Engineer: The target is the EIIA domain of the Escherichia coli mannitol-specific PTS component EIICBA: FKLGAENIFLGRKAATKEEAIRFAGEQLVKGGYVEPEYVQAMLDREKLTPTYLGESIAVPHGTVEAKDRVLKTGVVFCQYPEGVRFGEEEDDIARLVIGIAARNNEHIQVITSLTNALDDESVIERLAHTTSVDEVLELLAGR

The starting binder is a nanobody: QVQLQESGGGLVQAGGSLRLSCTTSGFRLIIRQISWFRQAPGEEREFVGAINRPSGSTDYADSVKGRFTISRDNAKNTFYLQMNSLKTEDTAVYYCAALIEFTEGVPSSEDGDYWGQGTQVTVSS

This is the structural model for those sequences.
């Protein structure tokens, strides 16, 4: 998959994880990655188990049943500097909410590629606070 | 492809110490838990201990509490089992196993989704 500047949203605030998930889904729709019904599928998926990975990162994505709603593989990168609760514990706070659209059971591969890029805690901190879209592209494009 | 590799096994005298390593490749953040198991010849596989990756919380079998410690090094994608005050009954093949996140539509094992090949620990008297 490829991440472009049009899929990066910095400086966001949300009161709930549902707010953050809905925003990510709407941007996936606007980008032509998914049909509109995928937004609810992302919300439904989150109810099964949280998509929080730890280390300030959440990776919302749709249910298995909604895979036919994915038109092309892609991600939206949403930064929440003040955090949004995304996990089971009180301190499971996501500052990076990365919405995922993946064709045909490829979401684990997309998640794995993202987590490899985010392997360094200092990179996570820079991504959580940067105001530069170019810095996000540089940090995630591959080291 | 999720891969785990144990290392650090060997022969050690009773009372000694040994550190095992479980090196993971390419999936640090999707690991929910790393567990250590051991199996002596003719016996069933036995839980030794586990570490929850996000929280760092650990849990240990009663037979090893106070002697074994699990830790991690995120920079090296490696989890450790420090074994102190070893006894002859600790002799076994030691395995690490990973329980991963988001295996949707595919049931995961409660003990672990991926397993290493094991490393032999032999404690002599």
């Amino acid at each position: 998959f490829k991440l472009g500047a049009e899929n990066i949203f910095l400086g966001r605030k949300a009161a709930t994880k549902e707010e953050a998930i809905r925003f990510a889904g709407e941007q996936l729709v606007k980008g032509g990655y998914v049909e509109p019904e995928y937004v609810q599928a992302m919300l439904d998926r989150e109810k099964l188990t949280p998509t929080y990975l730890g280390e300030s990162i959440a990776v919302p994505h749709g249910t298995v049943e909604a895979k036919d709603r994915v038109l092309k593989t892609g991600v939206v990168f949403c930064q929440y500097p003040e955090g949004v609760r995304f996990g089971e514990e009180e301190d499971d706070i996501a500052r990076l909410v990365i919405g995922i659209a993946a064709r045909n059971n490829e979401h684990i591969q997309v998640i794995t590629s993202l987590t490899n890029a985010l392997d360094d805690e200092s990179v996570i901190e820079r991504l959580a606070h940067t105001t530069s879209v170019d810095e996000v592209l540089e940090l995630l494009a591959g080291r | 492809q999720v891969q785990l590799q144990e290392s650090g096994g060997g022969l050690v005298q009773a009372g000694g110490s040994l550190r095992l390593s479980c090196t993971t490749s390419g999936f640090r953040l999707i690991i929910r838990q790393i567990s250590w198991f051991r199996q002596a010849p003719g016996e069933e596989r036995e839980f030794v201990g586990a570490i929850n990756r996000p929280s760092g919380s650990t849990d240990y079998a009663d037979s090893v509490k106070g002697r074994f410690t699990i830790s991690r090094d995120n920079a090296k994608n490696t989890f450790y089992l420090q074994m102190n005050s070893l006894k002859t009954e600790d002799t076994a093949v030691y395995y690490c196993a990973a329980l991963i996140e988001f295996t949707e539509g595919v049931p995961s094992s409660e003990d672990g989704d991926y397993w290493g090949q094991g490393t032999q620990v032999t404690v002599s008297s």

Where do they meet?

Analyst: Numbering runs sequentially along each chain, with no antibody scheme. CDR1 lies against target Glu55, Thr115 and Asp119, and CDR2 reaches target Leu53. CDR3 covers a largely hydrophobic patch around target Val59, His61 and Ile111, with Arg45 nearby. All structures and changes in binding here are computed rather than measured.

Engineer: The first variant takes binder Gly26 to Asn, Arg28 to His and Leu29 to Met. Gly26 grazes target Asn116, Arg28 salt-bridges target Glu55 and Asp119, and Leu29 rests on target Glu55 and Thr115.

Analyst: It underperforms the start in silico, with no reliable pose. Losing arginine's charge may matter, but the three mutations cannot be separated.

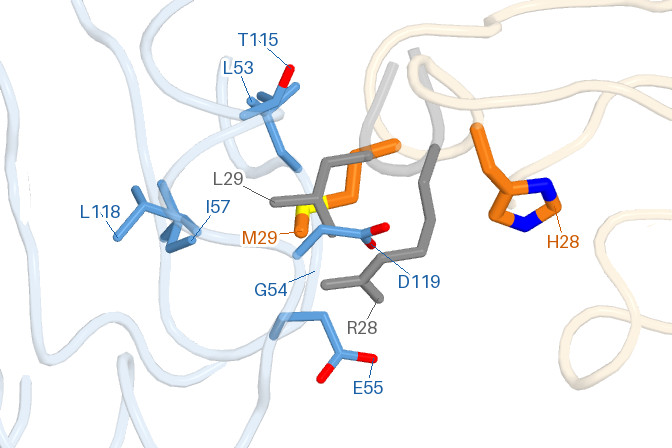
Leu29 to Met and Arg28 to His near target Glu55, Thr115 and Asp119, with old side chains gray, new ones orange and target residues blue. Here and below, any dashes link polar atoms that lie close in one sampled model; the discussion ignores those that don't recur across predictions.

Engineer: What about Phe102 to Gln and Glu104 to Gln in CDR3? The ring touches target Thr51, Leu53, Val59, His61 and Ile111, while the acid bonds to target Arg45 and His61.

Analyst: The pair is predicted to be damaging, and its placement is uncertain. Glutamine probably replaces neither the hydrophobic ring nor the charge.

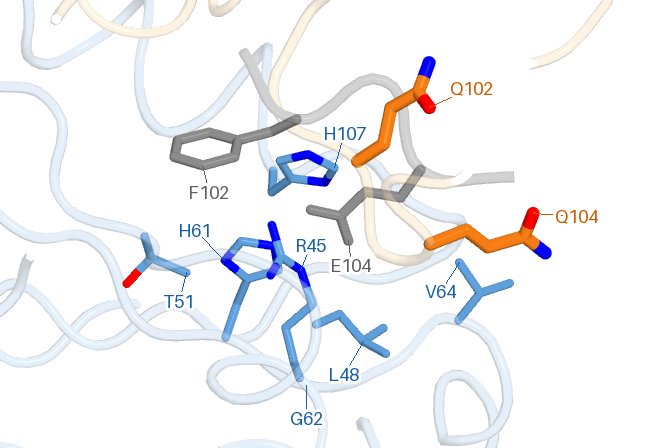
Phe102 to Gln and Glu104 to Gln near target Arg45, Thr51 and His61.

Engineer: Suppose those same contact residues change differently: Leu29 to Tyr, Phe102 to Tyr and Glu104 to Ser.

Analyst: That is predicted to be deleterious. No dependable pose emerges, though burying a tyrosine hydroxyl could be costly.

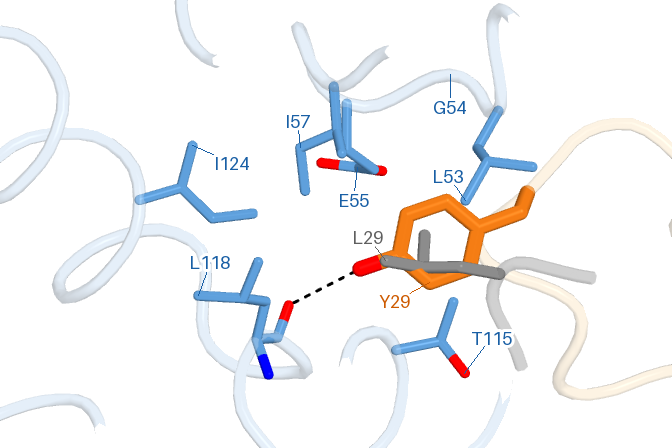
Leu29 to Tyr near target Glu55, Thr115 and Leu118.

Engineer: Next are binder Pro54 to Val and Ser57 to Arg in CDR2, with Ile100 to Asp in CDR3. None has a steady target contact.

Analyst: The modelled interface improves greatly, making this the running best. Val54 packs against target Tyr52 and Leu53, Arg57 salt-bridges target Glu88, and Asp100 grazes target Ile108. The pose shifts, taking Phe102 off target Thr51 and Leu53 and onto His107. The added CDR2 contacts plausibly help, though no mutation is isolated.

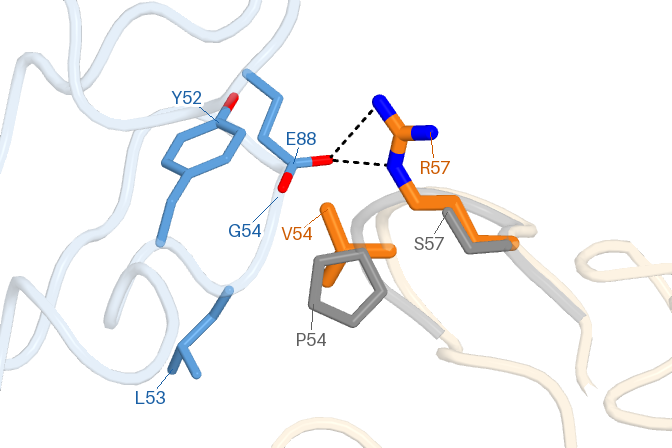
Pro54 to Val and Ser57 to Arg near target Tyr52, Leu53 and Glu88, with the old binder laid onto the new pose.

Engineer: From there, take Leu29 to Arg, Arg32 to Lys and Asp100 to Leu. Leu29 touches target Thr115, Arg32 sits near the like-charged target Arg45, and Asp100 skims target Ile108.

Analyst: This is predicted to be severely damaging. Without a trustworthy pose, the cause stays open.

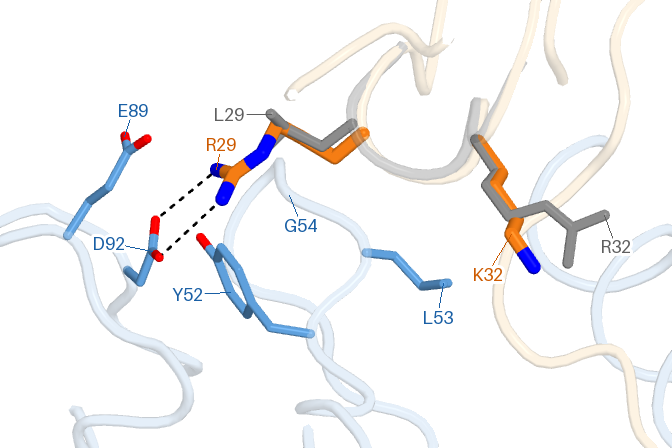
Leu29 to Arg and Arg32 to Lys near target Tyr52, Glu89 and Asp92, with the old binder laid onto the new pose.

Engineer: And Val54 to Tyr alone, where valine meets target Tyr52 and Leu53?

Analyst: It underperforms badly in silico and has no settled pose. The large ring probably does not fit where valine does.

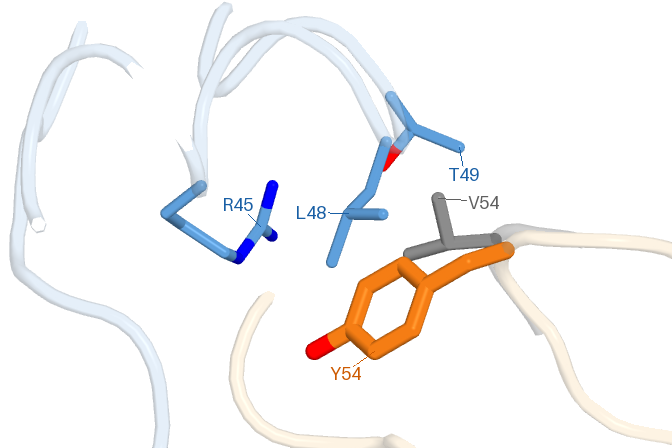
Val54 to Tyr near target Arg45, Leu48 and Thr49, with the old binder laid onto the new pose.

Engineer: In CDR1, how do Phe27 to Thr and Leu29 to Ile fare? Phe27 lies on target Thr112 and Asn116, and Leu29 on target Thr115.

Analyst: They are predicted to be neutral, so the running best stays. Thr27 only brushes the target helix, Ile29 adds target Leu53, and Arg28 loses its salt bridge to target Asp119. Gains and losses may cancel.

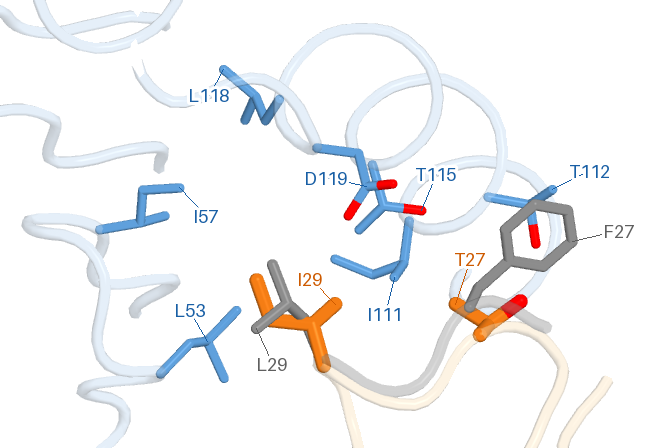
Phe27 to Thr and Leu29 to Ile near target Leu53, Thr112 and Thr115.

Engineer: What of Asp100 to Gly, given its marginal contact with target Ile108?

Analyst: The modelled interface deteriorates. Glycine makes no steady contact, and CDR1 contacts rearrange, with Ile30 leaving target Ile111. Added flexibility may unsettle this particular version of CDR3.

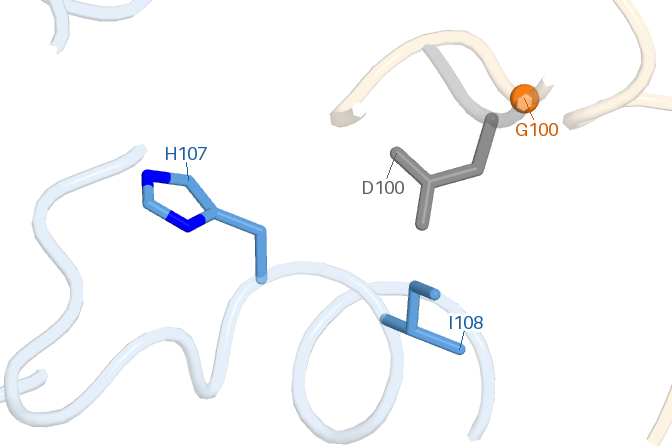
Asp100 to Gly near target His107 and Ile108.

Engineer: Consider Phe27 to Gln, beside target Thr112 and Asn116, with Arg57 to Lys at the salt bridge to target Glu88.

Analyst: The pair is predicted to be tolerated, without displacing the running best. Gln27 hydrogen-bonds to both polar neighbours and Lys57 keeps the bridge, so each seems to offer a comparable interaction.

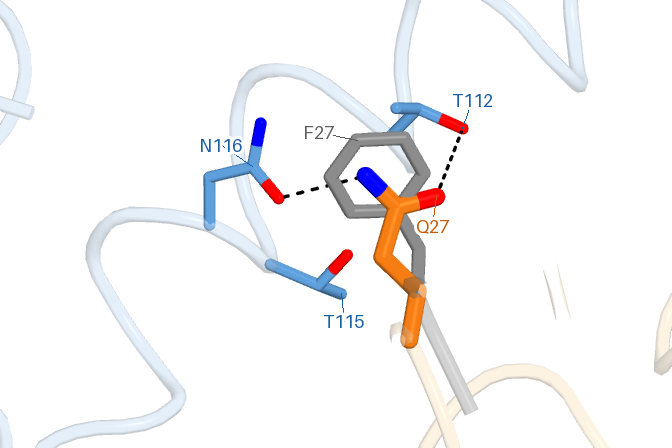
Phe27 to Gln near target Thr112, Thr115 and Asn116.

Engineer: What does Glu101 to Val do? This CDR3 glutamate touches target Leu53 and holds target Arg45 through a salt bridge and a backbone hydrogen bond.

Analyst: It is predicted to be beneficial and joins the running best. Valine gives up the bridge, keeps the backbone bond and nestles against target Thr51, Leu53 and Val59. Compact hydrophobic packing appears to be worth more here than the charge pair.

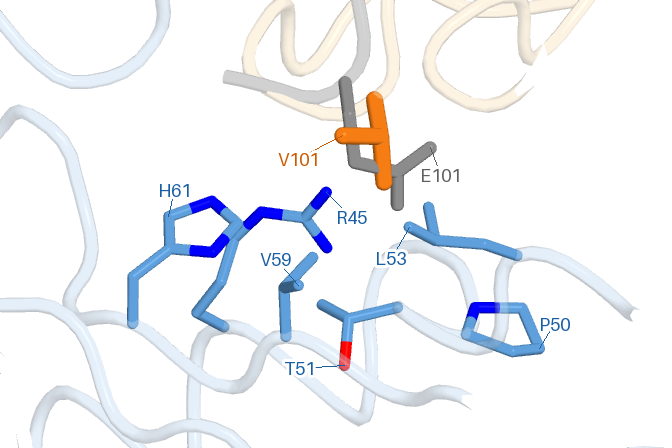
Glu101 to Val near target Arg45, Thr51, Leu53 and Val59.

Engineer: Now Val101 to His on that patch, plus Arg53 to Ile and Gly105 to Gln. Binder Arg53 hydrogen-bonds to the backbone of target Leu53, while Gly105 has no steady partner.

Analyst: The variant underperforms in silico. Ile53 and Gln105 make no lasting contact, and His101 keeps target Arg45 and Leu53 but loses Thr51 and Val59. Either the missing hydrogen bond or the reduced packing could be responsible.

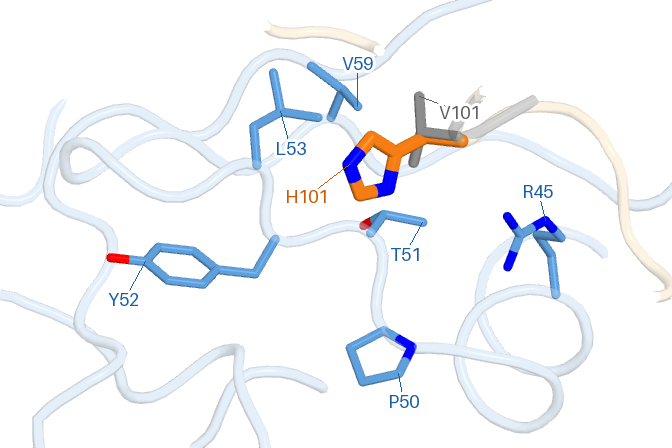
Val101 to His near target Arg45, Thr51, Leu53 and Val59.

Engineer: How about Ile30 to Leu, where CDR1 rests on target Ile111?

Analyst: The modelled interface holds level, and the mutation is not kept. Leu30 touches target Ile111 and Thr115, while Phe102 loses target His107 and Ile108, perhaps an even trade.

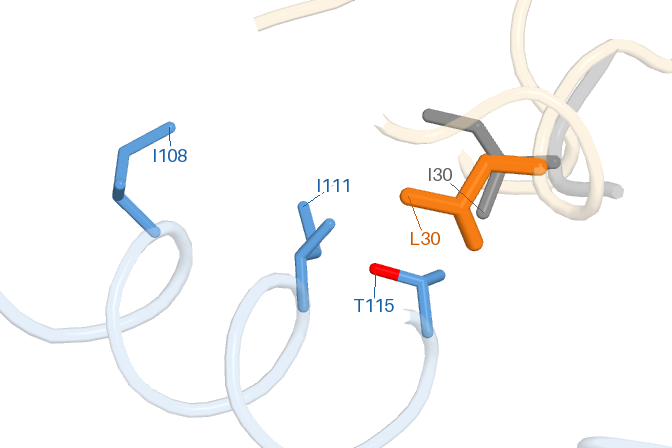
Ile30 to Leu near target Ile108, Ile111 and Thr115.

Engineer: And Gln33 to Asp in CDR1 with Thr103 to Ser in CDR3? Neither contacts the target steadily.

Analyst: Together they are predicted to be advantageous, and both enter the running best. Asp33 has no steady contact and Ser103 only grazes target Arg45. Binder Arg32 no longer crowds that like charge, but loses a hydrogen bond to target Thr49. The contacts do not clearly explain the gain.

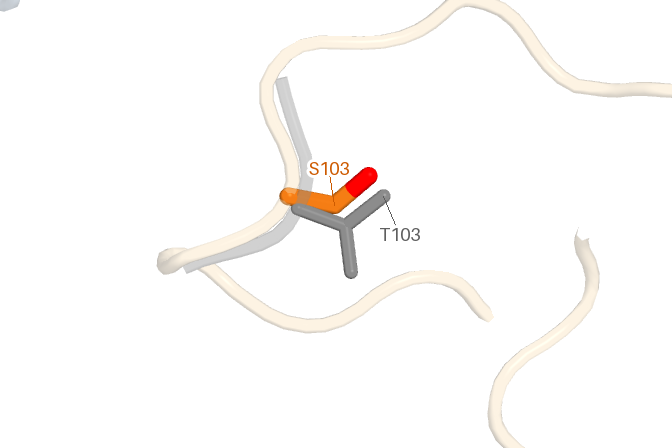
Thr103 to Ser, with no target residue close enough to be drawn.

Engineer: Next come Phe102 to Leu and Glu104 to Tyr. Phe102 now sits among target His61, Ile100, His107, Ile108 and Ile111. Glu104 lies along target Arg45, Leu48, Thr63 and Val64, bonding to the Val64 backbone.

Analyst: The modelled interface deteriorates sharply. Leu102 loses target Ile108 but gains a backbone bond to target His61, and Tyr104 keeps its partners while adding target Glu65. These contacts hardly explain so large a drop, though leucine may fill the pocket less well.

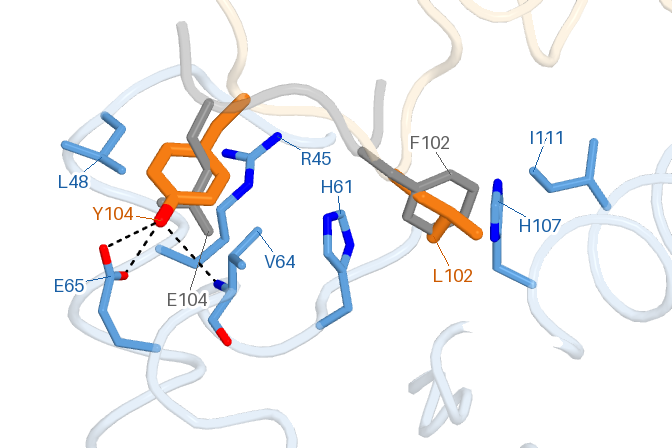
Phe102 to Leu and Glu104 to Tyr near target His61, Val64, Glu65 and His107.

Engineer: What happens with Val54 to His, against target Tyr52 and Leu53?

Analyst: It is predicted to be deleterious. Histidine touches target Tyr52 and Gly54 and hydrogen-bonds to target Asp92, but leaves Leu53. Val101 also loses target Thr51 and Val59. The polar bond apparently cannot repay the lost packing.

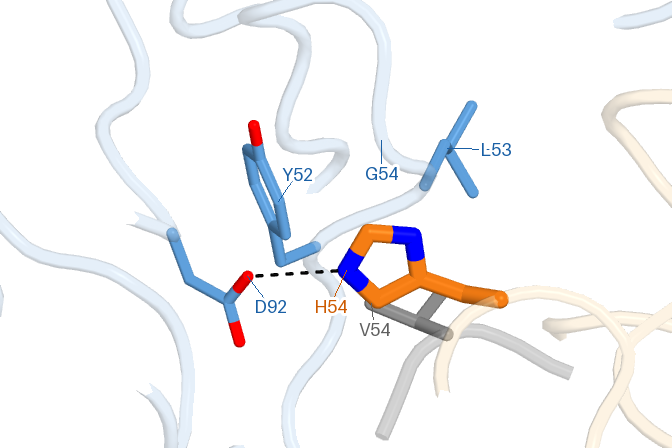
Val54 to His near target Tyr52, Leu53, Gly54 and Asp92.

Engineer: Take Ile30 to Gly, Asp100 to Leu and Glu110 to Arg. Ile30 touches target Ile111, Asp100 now rests on target Ile108, and Glu110 in CDR3 has no steady partner.

Analyst: The set is predicted to be neutral and is not carried forward. Leu100 keeps target Ile108, while Gly30 and Arg110 make no stable contact. Phe27 picks up target Ile111 and Arg28 bridges to target Glu55, possibly compensating.

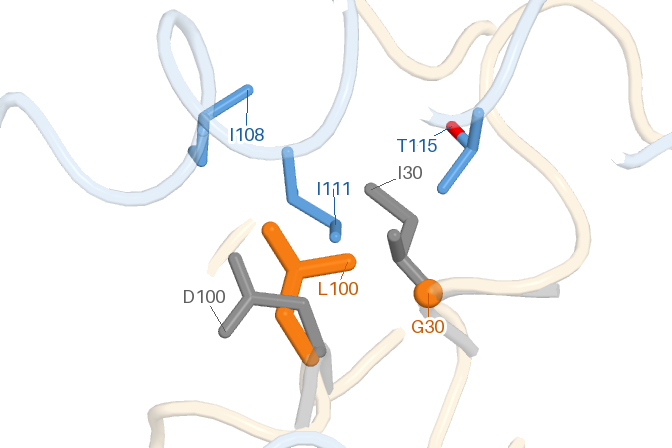
Ile30 to Gly and Asp100 to Leu near target Ile108, Ile111 and Thr115.

Engineer: What about Val54 to Pro, Ser55 to Asp and Val101 to Ile? Both valines pack around target Leu53, and Ser55 brushes target Glu88.

Analyst: In silico, this underperforms the running best. Ile101 preserves valine's contacts, but Pro54 only skims target Tyr52, and Arg57 loses its bridge to target Glu88, which Asp55 may repel. That suggests CDR2 as the cause.

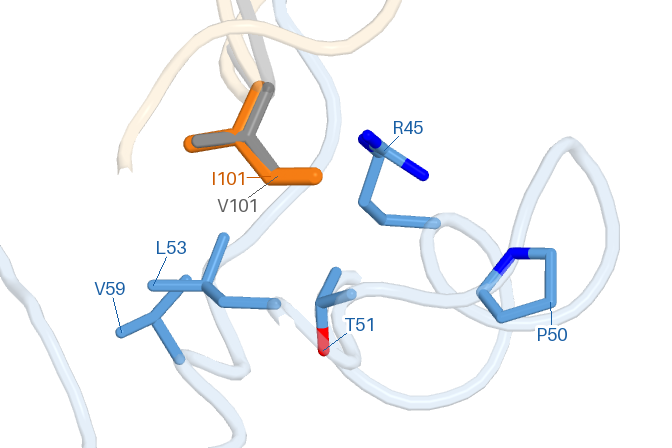
Val101 to Ile near target Arg45, Thr51, Leu53 and Val59.

Engineer: And Val54 to Asp, on target Tyr52 and Leu53, with Phe102 to Leu in the pocket by target His61?

Analyst: The combination is predicted to be strongly deleterious. Asp54 trades both partners for target Gly54 and approaches the negative target Asp92, while Leu102 loses target Ile100. Repulsion and poorer packing may both contribute.

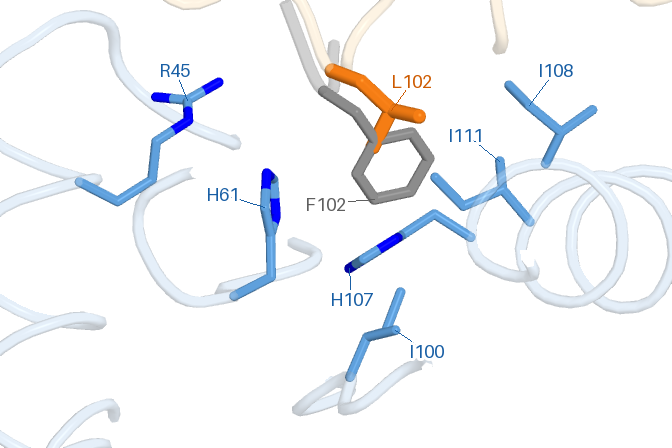
Phe102 to Leu near target His61, Ile100, His107 and Ile111.

Engineer: How do Ile30 to Leu, Asp100 to Gly and Val106 to Tyr fare? The first two touch target Ile111 and Ile108 respectively, and Val106 in CDR3 has no steady contact.

Analyst: They are predicted to be tolerated, leaving the running best unchanged. Leu30 keeps target Ile111, while Gly100 and Tyr106 have no stable partner. Glycine alone at binder position 100 underperforms in the earlier variant, so its cost seems to depend on the surrounding sequence.

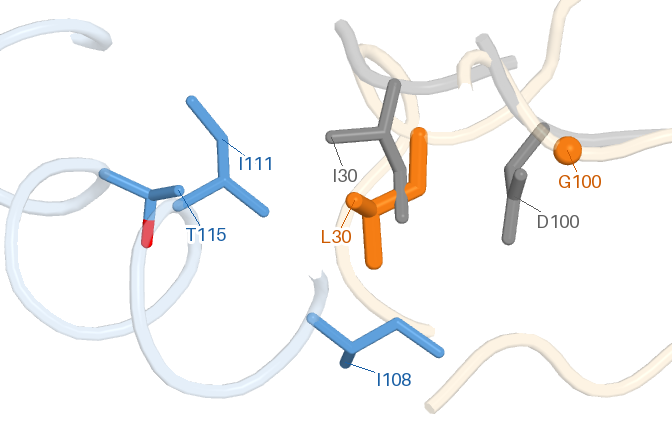
Ile30 to Leu and Asp100 to Gly near target Ile108, Ile111 and Thr115.

Engineer: Which design is best overall?

Analyst: It carries binder Gln33 to Asp, Pro54 to Val, Ser57 to Arg, Ile100 to Asp, Glu101 to Val and Thr103 to Ser. It far outperforms the start in silico, with a confidently predicted interface: QVQLQESGGGLVQAGGSLRLSCTTSGFRLIIRDISWFRQAPGEEREFVGAINRVSGRTDYADSVKGRFTISRDNAKNTFYLQMNSLKTEDTAVYYCAALDVFSEGVPSSEDGDYWGQGTQVTVSS

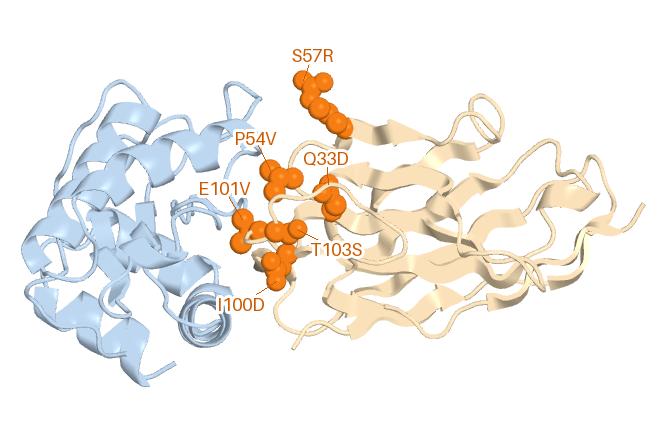
The whole final complex, with the target pale blue, the binder pale orange and side chains that differ from the start as orange spheres.

Engineer: What does this target want from a binder?

Analyst: The predictions favor compact hydrophobic side chains around target Leu53: binder Val54, which also meets target Tyr52, and Val101, which covers target Thr51 and Val59. Single mutations support both. They also favor keeping Phe102 among target His61, Ile100, His107, Ile108 and Ile111, and Glu104 beside target Arg45 and Val64, although neither is changed alone.

Around that core, the favored design has Arg53 bonding to the target backbone and a positive residue at binder position 57 facing target Glu88. Binder positions 27 and 30 look permissive, and position 100 depends on context. The predictions argue against bulky or acidic residues at binder position 54, against replacing Phe102, and against giving up the packing around target Leu53 for a hydrogen bond or salt bridge.